# Side-chain replacements in a nanobody modelled against a SiaC family protein

The target is a SiaC family regulatory phosphoprotein domain-containing protein from the Bacteroidota/Chlorobiota group.

Target sequence: MYPEPIIIEPASKTPEIIFDKENNIFQIRGRSITENAFEYYEPVKYWLTEYLKNPNKQTKLVLNFDYLNSSSLIQISHIIALLEKSFKKGANILLVWQYEEGDELIENTGIELNLISHIPFVTEIFKNEDFEKFDFDF

Starting nanobody, numbered sequentially rather than by an antibody scheme: QVQLVESGGGLVQAGGSLRLSCAASGIDFILDYMAWYRQDPGKQRALVARIEANLPSNYDDSVKGRFTISRDNAKNTVHLQMNSLKPEDTAVYYCNALSVSEEEFYWGQGTQVTVSS

Predicted structure:
């Protein structure tokens, strides 16, 4: 079965998610502070399980959090574990962990996840162009 | 343009040793991650060993203590020293690498290792 894209709009407590096999886009962006992290991420983990049965030639997962509570971090760890199982079977998987300059909490979270994972991680500074250009928080 | 070329495979008796080498050509950048995978007859490809700058090497449990991965950064070359070989180690061994700057994975053509009992 070819998984249809999962596209979730951002909300006050949950991030934007775009997992799209045809366009090779895999990203989670924003803040994740939901109390129901297991329920929120369950369909995402299911989608990924189906995708990883026949993954694309390369998979780049971009994770860009401005805030991540502990229950969401557990779910992100599970997502990384799913990817690692496929990576160990030869899937080309790269994880990009983005953080805003000066956000030591998010930066260190990425470092800690990298230390416990076999997947190649890239940690990089993300510049919030909207913050610099439009300092009005729409 | 970027090519990974494996060498050092062949036929060896059980208990023997082989040293695999993988050299990258057509590259003027650093390969951040290098690894060896193997594909047993009739099975899926599996990670054997991985090495990257500034992190400990990682090994599949089945080869721990027998295989050693190493790299020569100046030559963009990775090696796999395989000791105490068993018939179960018979497989095609593939070199794999990632360039972070190019965000690109590379694979070699594979080299056959056959361990006779």
């Amino acid at each position: 079965m070819y998984p249809e894209p999962i596209i979730i709009e951002p909300a006050s407590k949950t991030p934007e998610i775009i997992f799209d096999k045809e366009n090779n886009i895999f990203q989670i962006r924003g803040r994740s502070i939901t109390e129901n992290a297991f329920e929120y991420y369950e369909p995402v983990k299911y989608w990924l399980t189906e995708y990883l049965k026949n993954p694309n030639k390369q998979t780049k997962l971009v994770l860009n959090f401005d805030y991540l509570n502990s229950s969401s971090l557990i779910q992100i760890s599970h997502i990384i574990a799913l990817l690692e199982k496929s990576f160990k079977k030869g899937a080309n998987i790269l994880l990009v962990w983005q953080y805003e300059e000066g956000d030591e909490l998010i930066e260190n979270t990425g470092i800690e996840l990298n230390l416990i994972s076999h997947i190649p991680f890239v940690t990089e500074i993300f510049k919030n162009e909207d913050f610099e250009k439009f300092d009005f928080d729409f | 343009q970027v090519q990974l070329v494996e060498s050092g495979g062949g036929l060896v008796q059980a208990g023997g040793s082989l040293r695999l080498s993988c050299a990258a050509s057509g590259i003027d950048f650093i390969l951040d991650y290098m690894a060896w995978y193997r594909q047993d007859p009739g099975k899926q490809r599996a990670l054997v060993a991985r090495i990257e700058a500034n992190l400990p090497s990682n090994y599949d449990d089945s080869v721990k203590g027998r295989f050693t991965i190493s790299r020569d950064n100046a030559k963009n070359t990775v090696h796999l020293q395989m000791n105490s070989l068993k018939p179960e180690d018979t497989a095609v061994y593939y070199c794999n690498a990632l360039s972070v700057s190019e965000e690109e994975f590379y694979w070699g053509q594979g080299t056959q290792v056959t361990v006779s009992s």

All structures and binding outcomes described here are computed, and none is measured.

## CDR3 and the target's strands

The first mutant changes binder Asn96 to Thr and Phe105 to Gln. In the starting design, its parent, Asn96 grazes target Asn92, while Phe105 lies against Gln58, Asn92, Ile93 and Leu94. Predicted affinity falls sharply, and no reliable binding mode emerges. Loss of the aromatic ring is the likelier cause, although the replacements are not separated.

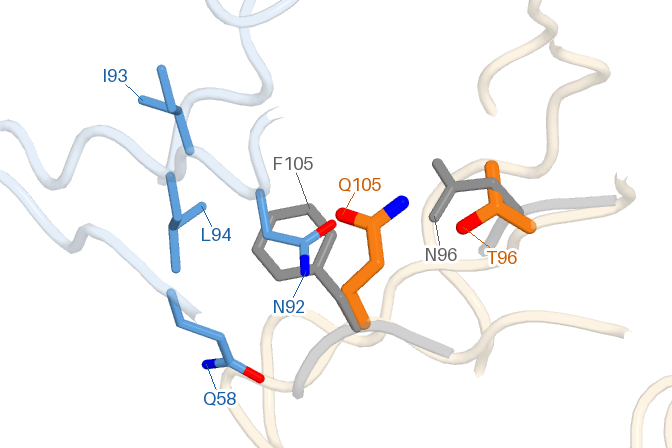
Phe105 to Gln and Asn96 to Thr on the parent's pose near target Gln58, Asn92, Ile93 and Leu94, with old side chains gray, new ones orange and target residues blue. Each close-up shows one of several predicted models, with close polar atoms joined by dashes; only those that persist from model to model count as bonds in the text.

Binder Glu103 forms a salt bridge with target Lys60 and a main-chain hydrogen bond to Gln58. Changing Glu103 to Ala gives a far poorer predicted binder. Its placement is uncertain, plausibly because a methyl group cannot pair with the lysine's charge.

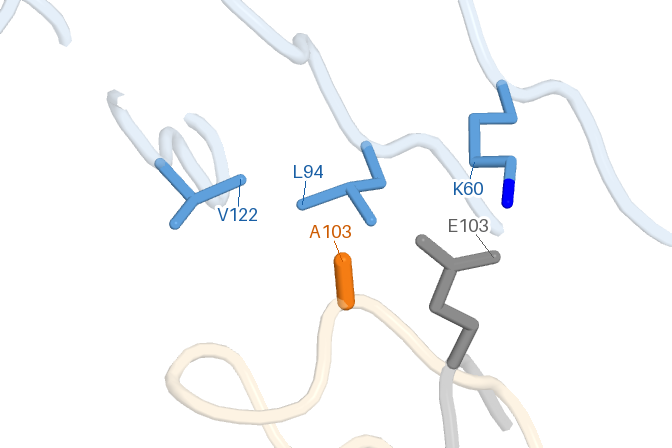
Glu103 to Ala, with target Lys60, Leu94 and Val122.

Glu103 to Arg reverses the binder's charge opposite target Lys60. This mutant ranks far worse and cannot be docked with confidence. Together with alanine, it suggests that the site needs negative charge, for which length is no substitute.

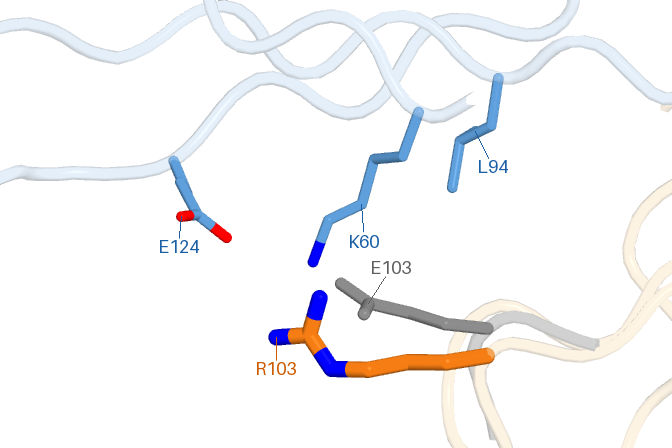
Glu103 to Arg on the parent's pose, near target Lys60, Leu94 and Glu124.

The next mutant combines Tyr33 to Gln, at a CDR1 contact with target Pro120, and Phe105 to Leu, beside target Gln58 and Asn92 to Leu94. Predicted affinity drops steeply, leaving the complex ill defined. Both replacements remove a flat packing surface, and either could be responsible.

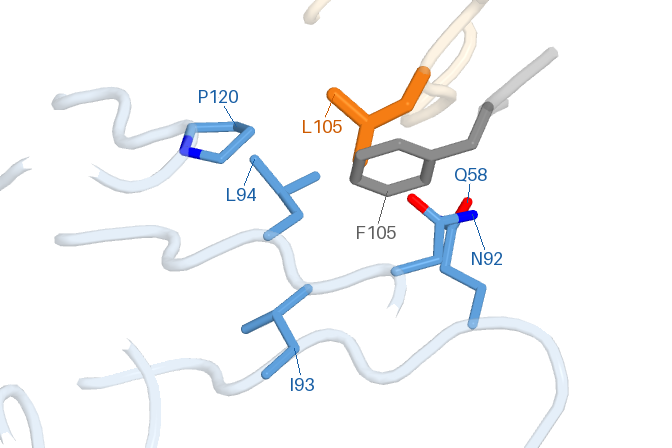
Phe105 to Leu, with target Gln58, Asn92, Ile93, Leu94 and Pro120.

Phe105 to Trp enlarges that same ring and is paired with Asn54 to Ser, at a CDR2 position with no persistent target contact. The mutant ranks better and becomes the parent. Trp105 keeps target Gln58, Asn92 and Ile93, gives up Leu94, and reaches Phe87 and Pro120. Since Ser54 also lacks a steady partner, the broader indole probably explains the gain, though it is not tested alone.

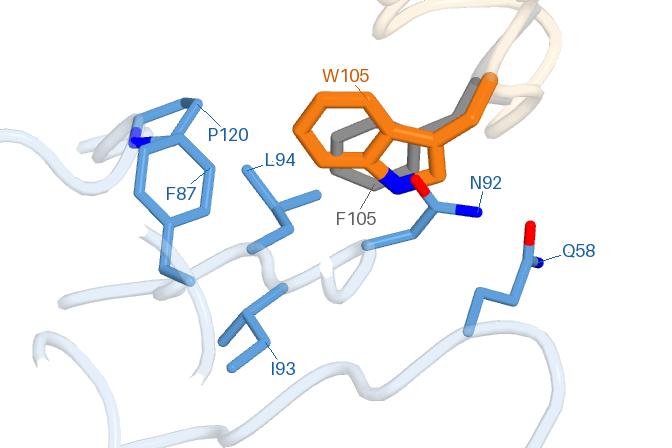
Phe105 to Trp, with target Gln58, Phe87, Asn92, Ile93, Leu94 and Pro120.

## The surface around target Pro120 and Val122

Binder Leu98 rests on target Pro120. With Leu98 to Glu, predicted affinity falls a long way. No dependable pose is found, which may reflect the cost of burying a carboxylate against a nonpolar ring.

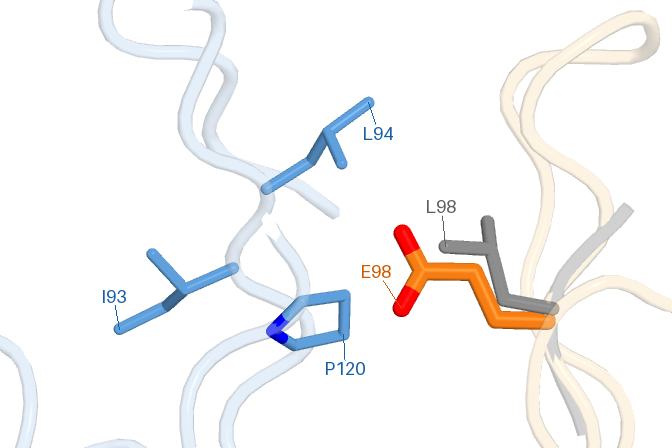
Leu98 to Glu on the parent's pose, near target Ile93, Leu94 and Pro120.

In this parent, Tyr33 touches target Phe87 and Pro120, and Val100 touches target Val122. Changing Tyr33 to Arg and Val100 to Tyr yields a much poorer predicted binder. Tyr100 still meets Val122, but Arg33 only skims target Ile119, Pro120 and Phe121. The nanobody shifts, and its Tyr37 and Leu47 lose their hydrogen bonds to the target backbone at Phe87 and Lys88. New contacts, including a bond from Tyr37 to the backbone of target His118, apparently do not compensate.

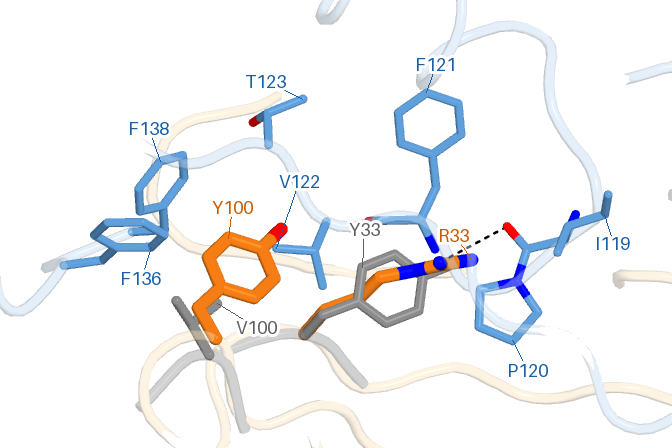
Tyr33 to Arg and Val100 to Tyr, with the parent laid onto the new pose near target Ile119, Pro120, Phe121 and Val122.

Val100 to Leu lengthens the binder side chain facing target Val122. Predicted affinity is essentially unchanged, and the parent is kept. Leu100 additionally reaches target Leu94, while binder Glu103 loses its packing against Lys60, so the effects may cancel.

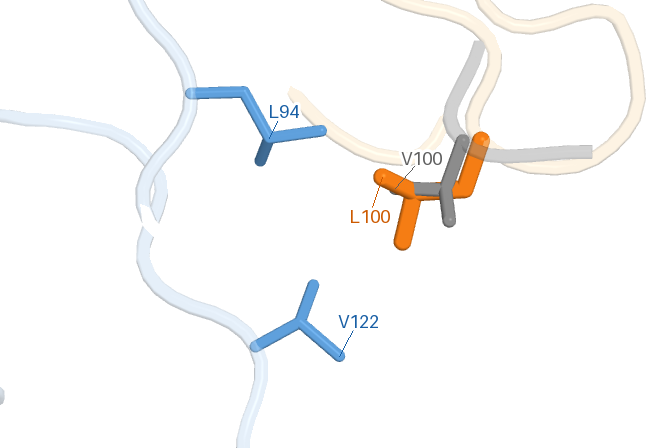
Val100 to Leu, with target Leu94 and Val122.

## CDR2 and its neighbouring loops

Tyr33 to Glu and Asn58 to Glu alter the binder residues that meet target Phe87 and Pro120, and target His118, respectively. The mutant ranks far worse, with no convincing orientation on the target. An acid probably suits the nonpolar surface under Tyr33 poorly, but Glu58 may contribute.

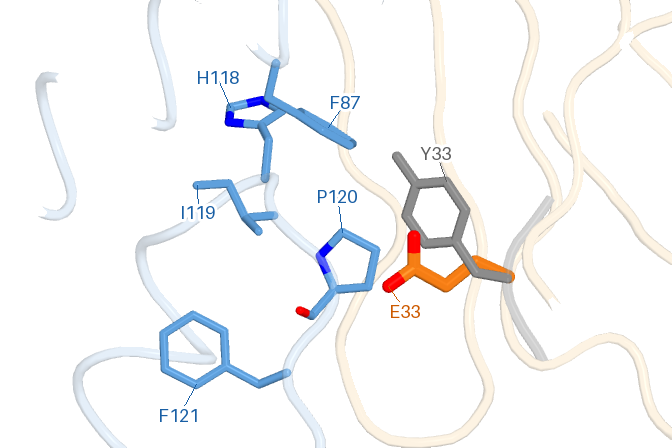
Tyr33 to Glu on the parent's pose, near target Phe87, His118 and Pro120.

Binder Arg50 lies against target His118 and hydrogen-bonds to the backbone of Ser117. Arg50 to Tyr is combined with Leu98 to Ser, at the contact with target Pro120. A large fall in predicted affinity follows, and the binding mode is unresolved. Losing either the arginine's bond or the leucine's hydrophobic cover could explain it.

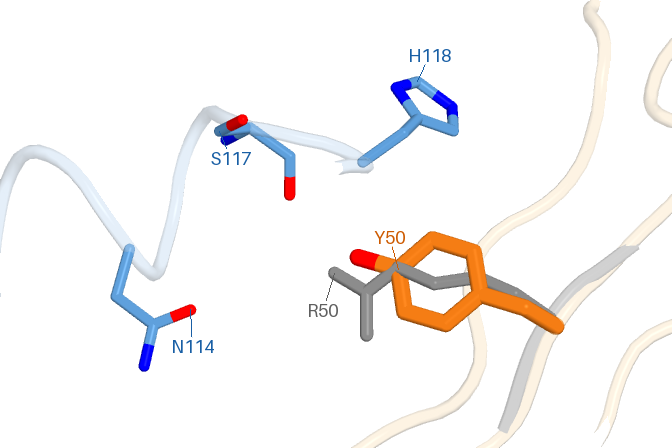
Arg50 to Tyr on the parent's pose, near target Asn114, Ser117 and His118.

Binder Leu55 brushes target Asn114 and Leu115, much as Asn96 brushes target Asn92. Changing Leu55 to Ser and Asn96 to Ser leaves the ranking about level, and neither is carried forward. Neither serine holds a target contact, suggesting that the original ones contribute little.

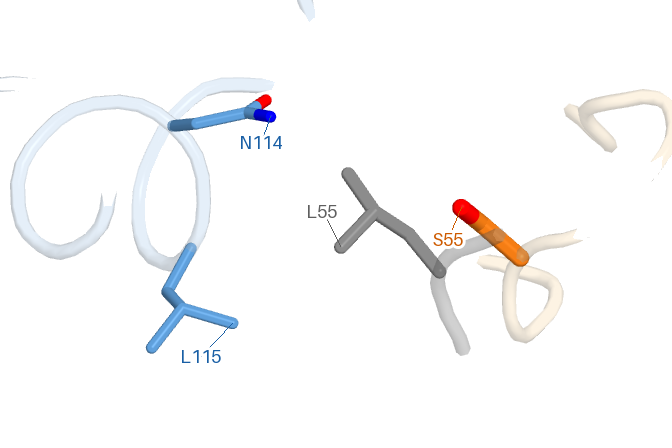
Leu55 to Ser, with target Asn114 and Leu115.

## CDR3 beside target Lys60 and Val122

Glu103 to Asp shortens the binder's partner for target Lys60, while Trp105 to Phe shrinks the ring that reaches target Phe87 and Pro120. The result is a far poorer predicted binder without a trustworthy pose. Because the starting design docks with Phe105, the shorter reach of aspartate is the stronger suspect.

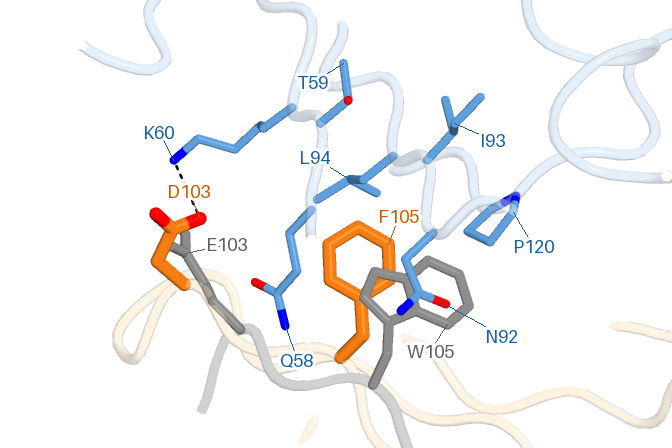
Trp105 to Phe and Glu103 to Asp, with target Gln58, Lys60, Asn92, Leu94 and Pro120.

Val100 to Asn and Glu103 to Val change the binder's contacts with target Val122 and Lys60. This mutant ranks much worse, and its position on the target is unclear. Valine cannot form the salt bridge, a likely cause given the earlier results at 103, though Asn100 may share the responsibility.

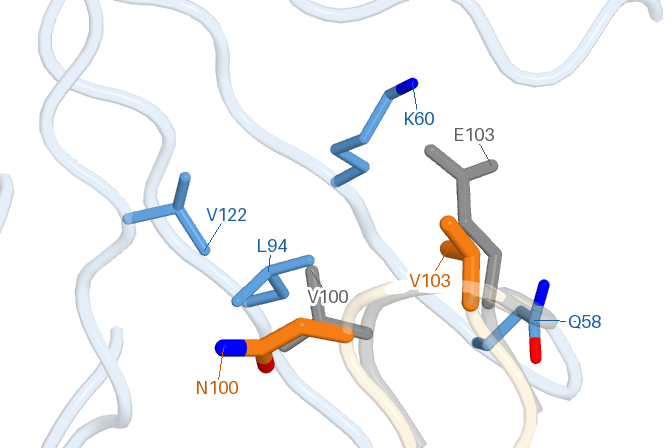
Glu103 to Val and Val100 to Asn on the parent's pose, near target Gln58, Lys60, Leu94 and Val122.

Val100 to Lys puts a long, charged binder side chain at the contact with target Val122. Predicted affinity rises, making this mutant the parent. Lys100 stays against Val122 and adds a hydrogen bond to the backbone of target Phe121. Its methylene groups presumably preserve the nonpolar contact while its amine offers a donor that valine and leucine side chains lack.

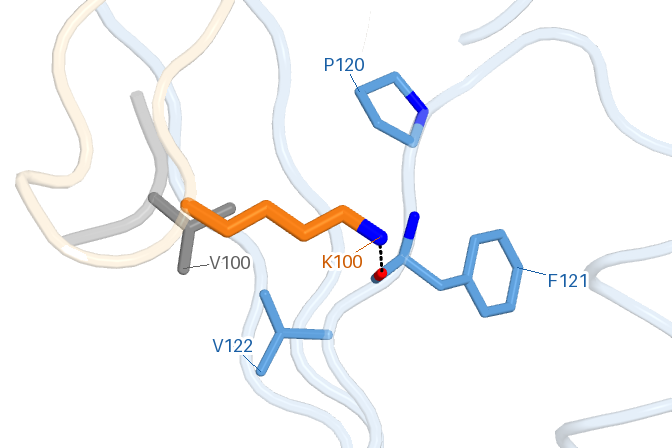
Val100 to Lys, with target Pro120, Phe121 and Val122.

## CDR2, CDR3 and the framework face

Leu55 to Gly and Asn58 to Thr alter a light binder contact with target Asn114 and Leu115 and a closer one with His118. The mutant is a better predicted binder and takes over as parent. Neither new residue engages the target steadily, so local contacts do not explain the gain, which may come from an accompanying shift in pose. Framework Tyr37 now hydrogen-bonds to target Asn92 and the Gly90 backbone instead of the Phe87 backbone. Binder Leu47 loses its main-chain bond to target Lys88, and binder Arg45 approaches the like-charged target Lys57.

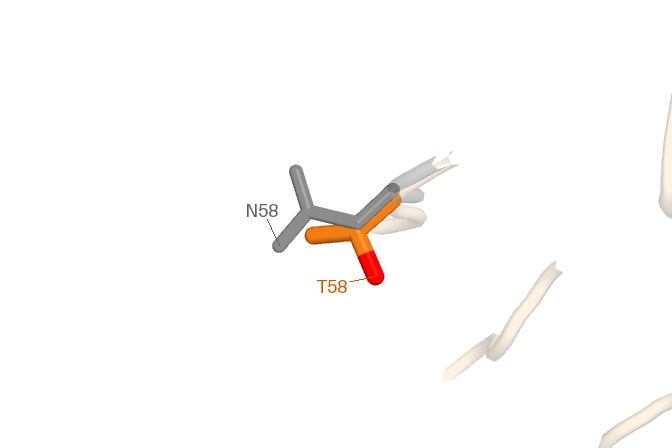
Asn58 to Thr, with the earlier parent laid onto the new pose.

In the shifted pose, binder Glu103 retains its salt bridge with target Lys60 and lies along Leu94, Val96 and Val122, close to the acidic Glu124. Binder Leu98 still covers target Pro120. With Leu98 to Ser and Glu103 to Asp, predicted affinity falls heavily and no credible complex forms. Both side chains are shorter and may no longer reach their partners, but their effects cannot be separated.

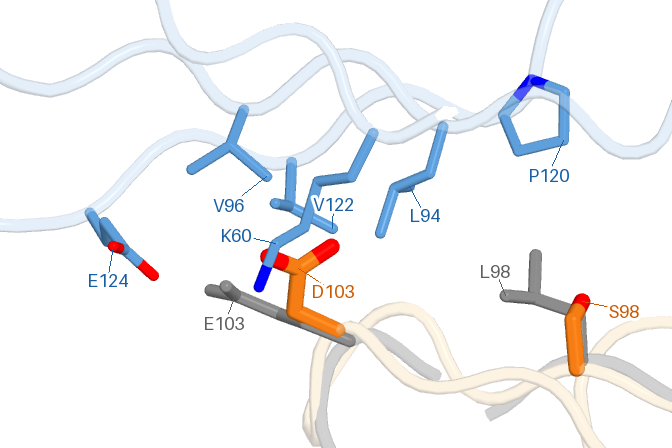
Glu103 to Asp and Leu98 to Ser on the parent's pose, near target Lys60, Leu94, Pro120, Val122 and Glu124.

Binder Arg50 now leans on target Phe87 and bonds to its backbone, while binder Glu104 hydrogen-bonds to target Gln58. The mutant carrying Arg50 to Glu and Glu104 to Val ranks far worse. Both contacts become marginal and binder Leu47 leaves target Gly90, although Trp105 regains target Pro120. The lost hydrogen bonds are a plausible cause, since a carboxylate cannot donate to a backbone carbonyl and valine's side chain is nonpolar.

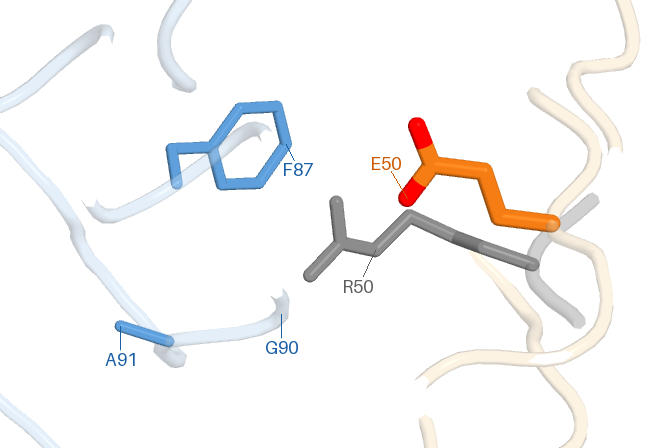
Arg50 to Glu, with target Phe87, Gly90 and Ala91.

Arg50 to Pro and Glu104 to Lys replace the same partners of target Phe87 and Gln58. Predicted affinity again falls greatly. Pro50 has no lasting target contact and Lys104 scarcely reaches Gln58. Binder Trp107 also loses its packing against target Lys57, while Trp105 picks up Pro120. The two mutants suggest that at least one of Arg50 and Glu104 matters, without showing which.

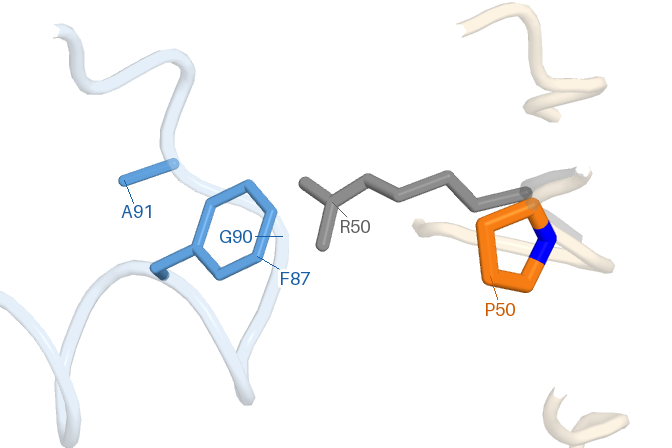
Arg50 to Pro, with target Phe87, Gly90 and Ala91.

## The interface as a whole

The best design carries Asn54 to Ser, Leu55 to Gly, Asn58 to Thr, Val100 to Lys and Phe105 to Trp. It ranks far better than the starting nanobody, and its interface is predicted with confidence.

Final sequence: QVQLVESGGGLVQAGGSLRLSCAASGIDFILDYMAWYRQDPGKQRALVARIEASGPSTYDDSVKGRFTISRDNAKNTVHLQMNSLKPEDTAVYYCNALSKSEEEWYWGQGTQVTVSS

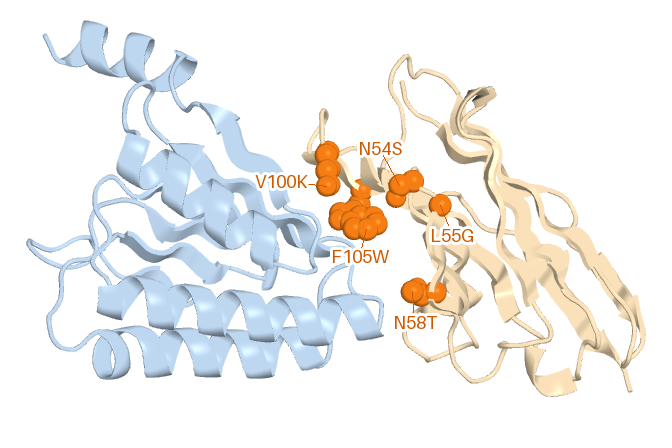
The final complex, with the target pale blue, the binder pale orange and side chains that differ from the start as orange spheres.

The predictions favor a binder whose CDR3 lies along the target's strands. Position 103 calls for glutamate opposite target Lys60, and position 105 for a large aromatic side chain, preferably tryptophan, against target Gln58, Phe87, Asn92 and Ile93. Binder Tyr33 and Leu98 supply aromatic and aliphatic cover for target Pro120. Lysine is preferred at 100, where it finally rests against target Pro120 and Val122 without its earlier hydrogen bond.

Around this core, the favored design keeps hydrogen bonds from binder Arg50 to the target's Phe87 backbone and from Glu104 to target Gln58, supported by framework Tyr37 and Trp107. Binder positions 54, 55 and 58 accept small residues that make no steady contact. The predictions argue against removing or reversing the charge at 103 and against placing an acid at 98. Less directly, because the evidence comes from paired replacements, they also disfavor aspartate at 103, serine at 98, nonaromatic residues at 33 or 105, and replacing Arg50 and Glu104 together.